Client: How can a small protein grip a surface that mixes exposed hydrophobic side chains, glycine-rich loops and positive charges? The site is on elongation factor P, and the binder is a helical minibinder of 66 residues.

Target sequence: MATYSSNDFRSGLKIIFESEPYAIESSEFVKPGKGQAFARVKMRRLLTGSRVEKTFKSTDSLEGADVVDTNMNYLYNDGEFYHFMHPETFEQHQVEEKTVGDSAKWLQDNAECIVTLWDGRPITVLPPNFIEAEITDTDPGLKGDTAGTGGKPATLSTGAVVKVPLFVQIGEVVRVDTRSGEYVSRVK

Starting binder: PSPYERRAAKEALIRQIVPILDDYMRNRLGMNSEGLDRILFALSEFLMAHSTADEIRGFLDWLRRQ

Modelled complex:
Amino acid sequence: MATYSSNDFRSGLKIIFESEPYAIESSEFVKPGKGQAFARVKMRRLLTGSRVEKTFKSTDSLEGADVVDTNMNYLYNDGEFYHFMHPETFEQHQVEEKTVGDSAKWLQDNAECIVTLWDGRPITVLPPNFIEAEITDTDPGLKGDTAGTGGKPATLSTGAVVKVPLFVQIGEVVRVDTRSGEYVSRVK
Amino acid sequence: PSPYERRAAKEALIRQIVPILDDYMRNRLGMNSEGLDRILFALSEFLMAHSTADEIRGFLDWLRRQ
């Protein structure tokens, strides 16, 4: 495990700060007219996605974090864990519901997901950017939620609720952008 | 009729309009599926928000004559 001086901080570096993994997004070196040089660092807390800004003296150092993004196929949920499999080694990983989080509503059998591992343990799961899923429930005349105008709510086979055009019916397959939660188009 | 019933009636008319326009735009104008879907979505919302059922029915009738 490597140790990094604040002089070596750069975008993409994964480090341990306050016992948690962070990803450095930017580092600005500051050399004041008086006093010690320091780095103003913007970094992302990997467990939550929160962003923070911290200042480190040139003499400060942090341990590197063993963080790997791995492509895995979603297999199934057994009621306790979400099961993923590495596509080449066939090694299986059990992932807790809280770790999957909001991504769960997008998962389909054999979906290619990105699972982030910290010291070999799953800490986040990203679904595919786009899915194609069947509408299992929607009603004519329903209006959208208070946060938006346009479309009507519809439930996907995955459990997610998205706004779809008024002409979309139960049984139709739609394409959805999982990053925004927005309808893209009809399929089939 | 209730607001729900009014929206449902307009939706039913829109559902008859959309296939006619879809076929024309795709088969006669050569539009791709994603761009066409966005246009139809926007049109459906415009009709729901800014047209009476009678106006929507008139548009449907006109389309059927084309």

Consultant: It has to cover nonpolar surface without leaving buried polar groups unpaired. Every structure and change in binding here is computed, not measured.

Client: Binder F41 rests against target G151, P165 and Y183. Were the binder to carry F to W at position 41, how would it fare against the starting design?

Consultant: Likely better, so this becomes the running best. W41 keeps those contacts and adds target V164, suggesting that the larger ring covers the patch more fully.

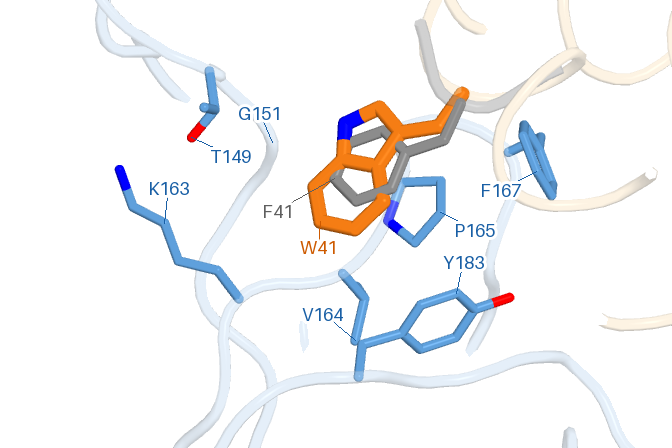
F to W at position 41, with the old side chain gray, the new one orange and target residues, including V164, P165 and Y183, blue. In every panel, a dashed line is a polar contact in that particular model; a bond that most other predictions lack is treated as absent in the text.

Client: Binder E11 touches target P140 and L166 and pairs with K152, while binder D37 bonds to target Y183 and R186. True or false: E to L at position 11 with D to E at position 37 binds less tightly than the running best.

Consultant: False; it is predicted to bind more tightly, and both edits carry forward. L11 loses the salt bridge but lies against target G141, L142 and L166. E37 still bonds to Y183 and R186. Leucine may suit its nonpolar neighbours, though this design cannot separate the edits.

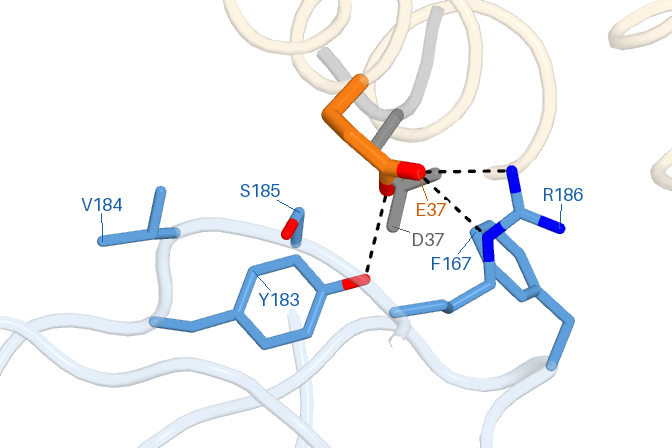
D to E at position 37, beside target Y183, S185 and R186.

Client: From those contacts, with L11 beside the target's leucines and E37 paired with its R186, is L to M at position 11 plus E to W at position 37 a gain in affinity?

Consultant: No, predicted affinity falls sharply, and the running best stands. M11 touches target L142, L166 and F167. W37 meets target Y183 and V184 but has neither the hydrogen bond nor the salt bridge. That loss is a plausible cause, although methionine may contribute.

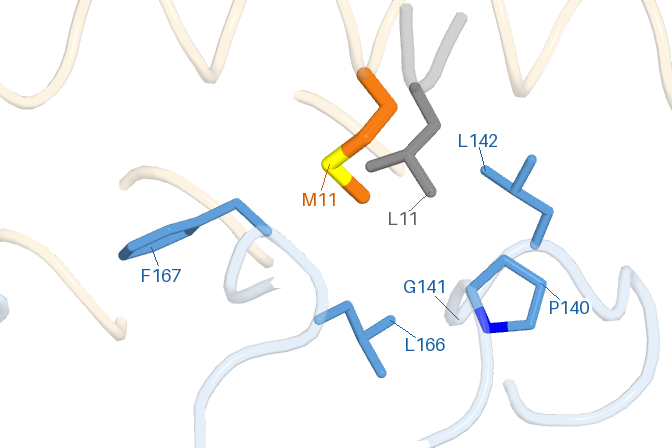
L to M at position 11, near target L142, L166 and F167.

Client: Binder D22 forms a salt bridge with target R186. Does D to W at position 22 bring about stronger binding?

Consultant: No, modelled binding weakens greatly, so D22 stays. Tryptophan only grazes R186. Binder L40 and W41 pick up contacts, but these apparently cannot replace a negative charge beside the arginine.

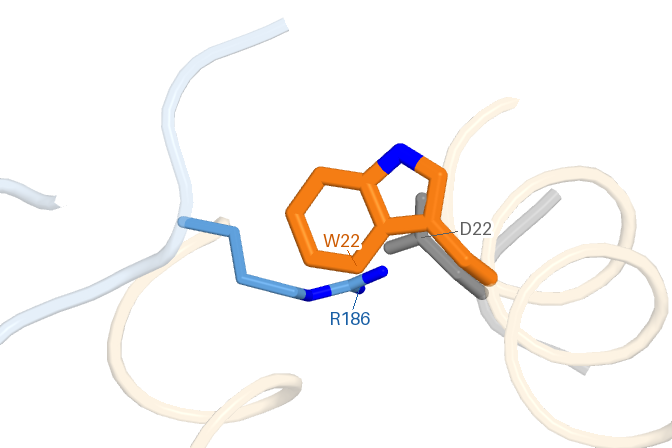
D to W at position 22, beside target R186.

Client: Binder L36 just brushes target R186, and binder S44 touches target F167. Categorise L to I at position 36 with S to E at position 44: affinity-enhancing, reducing or neutral.

Consultant: Affinity-enhancing in the prediction, and both edits join the running best. I36 has no lasting target contact. E44 lies along target P165, L166 and F167 and hydrogen-bonds to the backbone of the latter two. A carboxylate can accept bonds from exposed backbone amides, which may explain the gain, but an effect of I36 cannot be excluded.

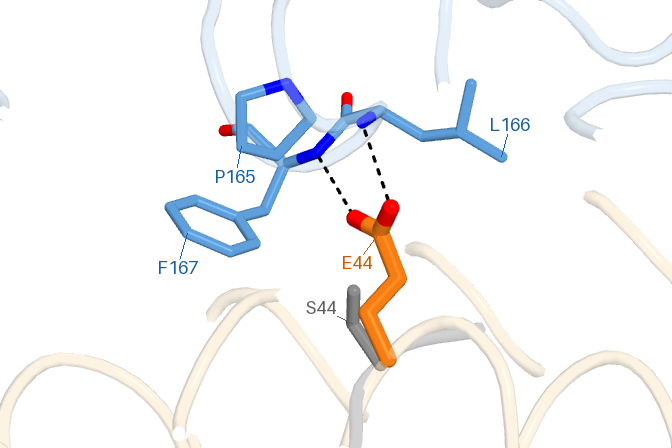
S to E at position 44, beside target P165, L166 and F167.

Client: Binder A8 grazes target L142, and E44 holds that backbone. Were the binder to carry A to M at position 8 and E to Y at position 44, how would it fare?

Consultant: Likely far worse, so neither is kept. The binder cannot be placed reliably, leaving no new contacts to interpret. Removing the carboxylate could be responsible, as could added bulk at either position.

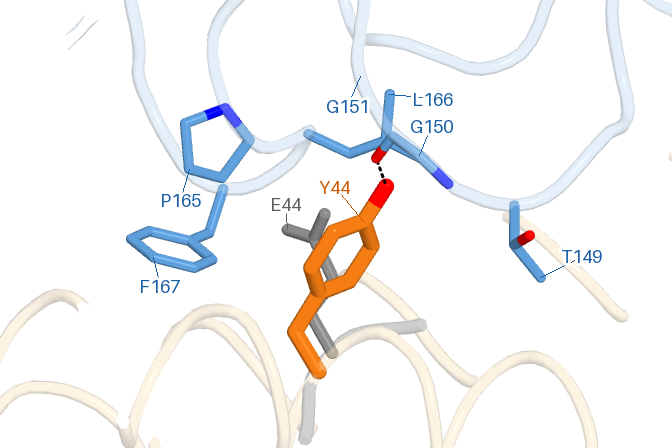
E to Y at position 44, with target G150, P165, L166 and F167.

Client: Binder W41 now spans target G151, K163, V164, P165 and Y183. True or false: W to L at position 41 binds less tightly than the running best.

Consultant: True, it is expected to bind less tightly, and W41 stays. Leucine reaches only P165. Together with the phenylalanine comparison, this suggests that the patch rewards a broad ring.

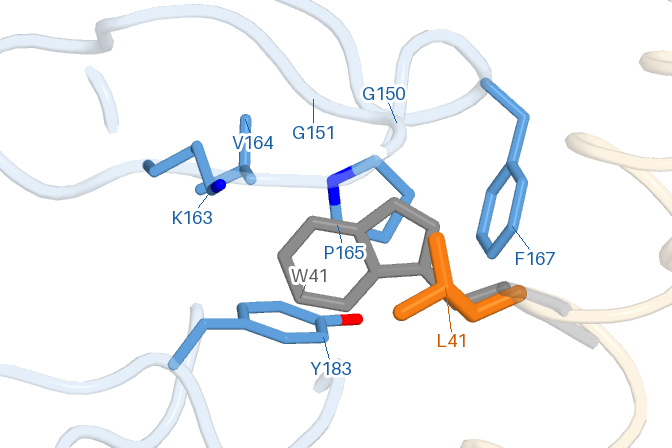
W to L at position 41, with target K163, V164, P165 and Y183.

Client: Binder Y4 leans on target L142. Is Y to R at position 4 a gain-of-affinity edit?

Consultant: No, predicted affinity is about unchanged, and Y4 remains. Arginine also touches L142, so its long aliphatic stem may serve as well as the ring.

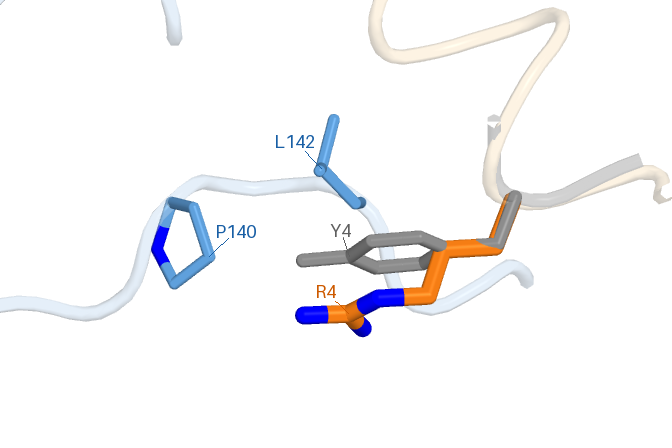
Y to R at position 4, near target P140 and L142.

Client: With binder Y4 on target L142 and binder E44 bonded to target L166 and F167, does Y to L at position 4 plus E to F at position 44 bring stronger binding?

Consultant: No, computed binding is much weaker, and both are set aside. L4 still touches L142. F44 contacts only F167, without the backbone bonds, and binder M48 loses L166. Since position 4 tolerates arginine, position 44 is the likelier cause: a phenyl ring cannot replace those hydrogen bonds.

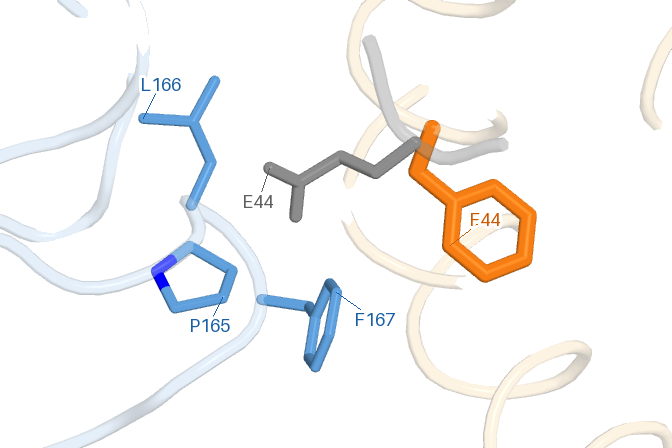
E to F at position 44, beside target P165, L166 and F167.

Client: Binder L11 sits against target L142, L166 and F167, and binder E44 bonds to the backbone of the latter two. How would you categorise L to F at position 11 with E to R at position 44?

Consultant: Strongly affinity-reducing, by prediction, so the running best holds. No dependable bound arrangement emerges, so contacts cannot explain it. Arginine donates hydrogen bonds and would probably suit backbone amides poorly, but F11 may share the blame.

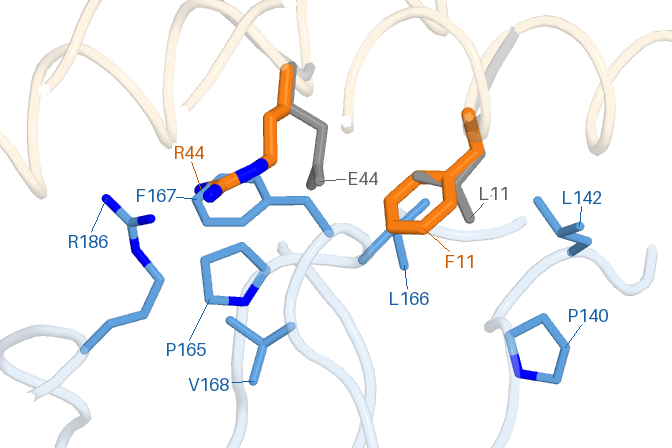
L to F at position 11 and E to R at position 44, laid onto the earlier design's pose near target L142, L166 and F167.

Client: Binder E37 runs along target Y183 to R186, with a hydrogen bond to the tyrosine and a salt bridge to the arginine. How would a binder carrying E to D at position 37 fare?

Consultant: Likely better, and it becomes the running best. The restored aspartate keeps both interactions and adds a hydrogen bond to the R186 backbone. Its shorter chain seems to place the carboxylate more favourably. That also suggests L11 drives the gain in the earlier design that pairs it with E37.

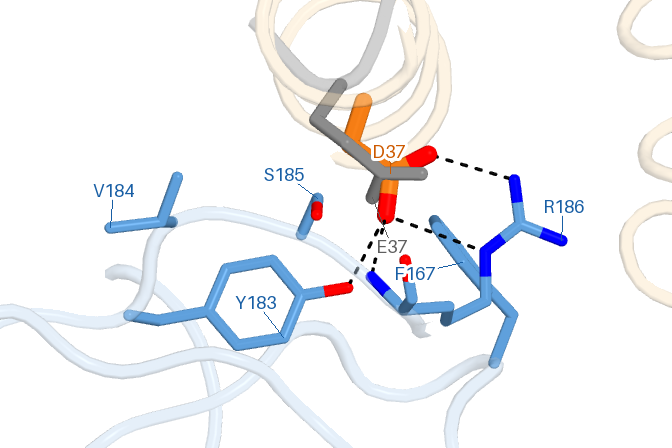
E to D at position 37, beside target Y183, S185 and R186.

Client: Binder E45 touches target G150. True or false: E to L at position 45 binds less tightly.

Consultant: False; predicted binding is roughly equal, and E45 is retained. Leucine hardly reaches G150, so neither the charge nor that contact appears to matter much.

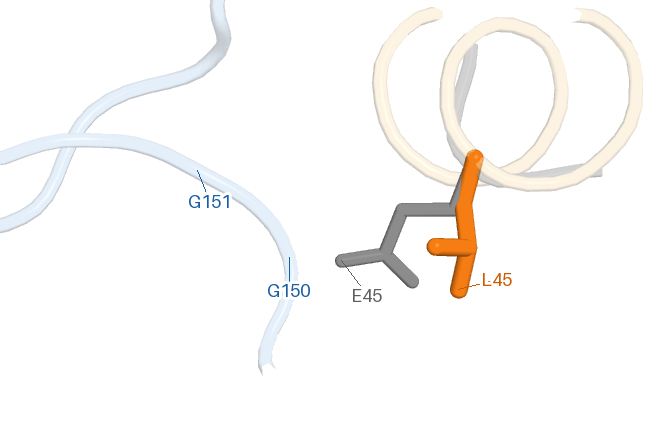
E to L at position 45, near target G150 and G151.

Client: Binder L11 touches target L142 and L166. Binder R15 contacts target F167 and Q169, bonds to the L166 backbone and sits near the positive K152. Is L to Y at position 11 with R to F at position 15 a gain in affinity?

Consultant: No, modelled affinity is about the same, so neither carries forward. Y11 keeps both leucine contacts, and F15 keeps F167 and Q169. Relief of charge repulsion might offset the lost hydrogen bond, though the two edits could also mask each other.

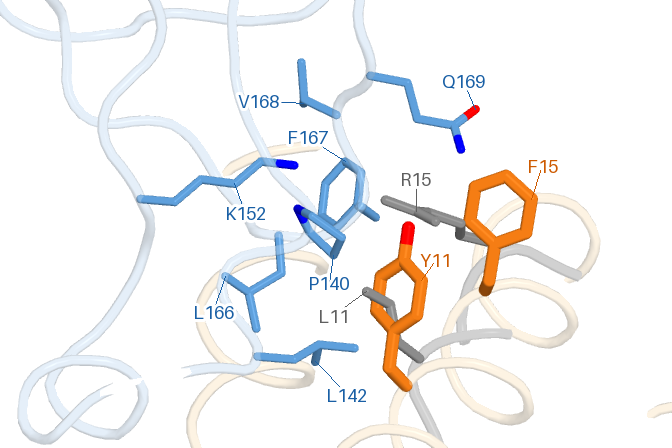
L to Y at position 11 and R to F at position 15, with target L142, K152, L166, F167 and Q169.

Client: Binder D37 bonds to target Y183 and R186, and binder L40 rests on target F167. Does D to N at position 37 with L to F at position 40 strengthen binding?

Consultant: No, binding is predicted to weaken, and neither is adopted. F40 still meets F167. N37 bonds to the Y183 backbone but lacks the salt bridge, and binder D22 also loses its bridge to R186. The missing charge probably matters, although the edits are not separated.

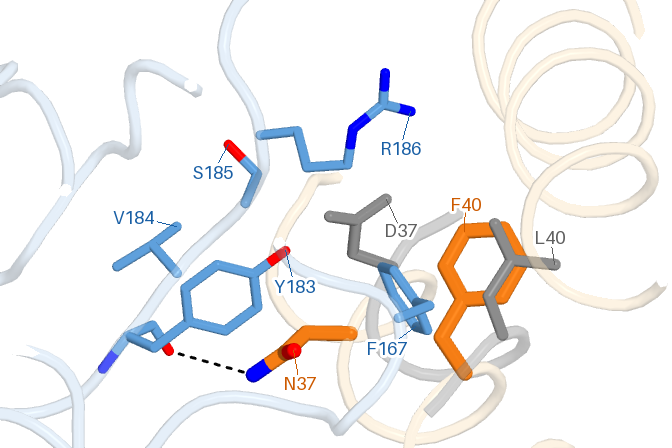
D to N at position 37 and L to F at position 40, with target F167, Y183 and R186.

Client: Starting again from D37 and its bonds to target Y183 and R186, categorise D to L at position 37 alone.

Consultant: Predicted to be strongly affinity-reducing, so D37 stays. Leucine touches target Y183 and V184 but makes none of aspartate's polar bonds. The two are similar in shape, which points to the carboxylate as the important feature.

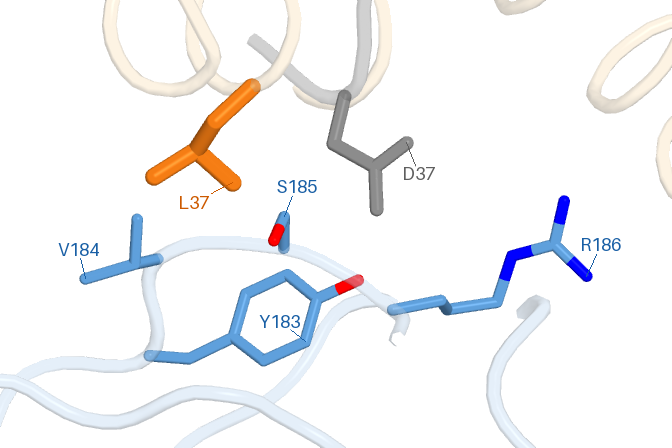
D to L at position 37, beside target Y183, V184 and R186.

Client: Which design is best overall?

Consultant: The one carrying E to L at position 11, L to I at position 36, F to W at position 41 and S to E at position 44. It is predicted to bind far better than the start, with a confidently modelled interface.

Its sequence: PSPYERRAAKLALIRQIVPILDDYMRNRLGMNSEGIDRILWALEEFLMAHSTADEIRGFLDWLRRQ

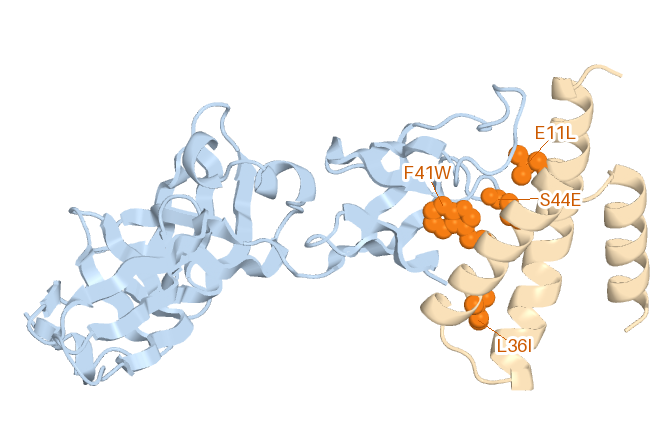
The whole final complex, with the target pale blue, the binder pale orange and side chains that differ from the start as orange spheres.

Client: What does this target want from a binder?

Consultant: The predictions favor well-placed acids around nonpolar contacts. Binder D22 and D37 pair with target R186, with aspartate preferred over glutamate at 37. Binder E44 bonds to the target backbone at L166 and F167, although its support comes only from paired edits. Position 41 favors a broad aromatic ring over target P165 and Y183, and position 11 appears to suit an uncharged side chain such as leucine against target L142 and L166. Positions 4 and 45 seem more forgiving.

The predictions argue against shrinking W41 or trading the acids at 22, 37 and 44 for hydrophobic side chains. Designs with asparagine at 37 or arginine at 44 also fare worse, so the favored choice is to keep all three carboxylates.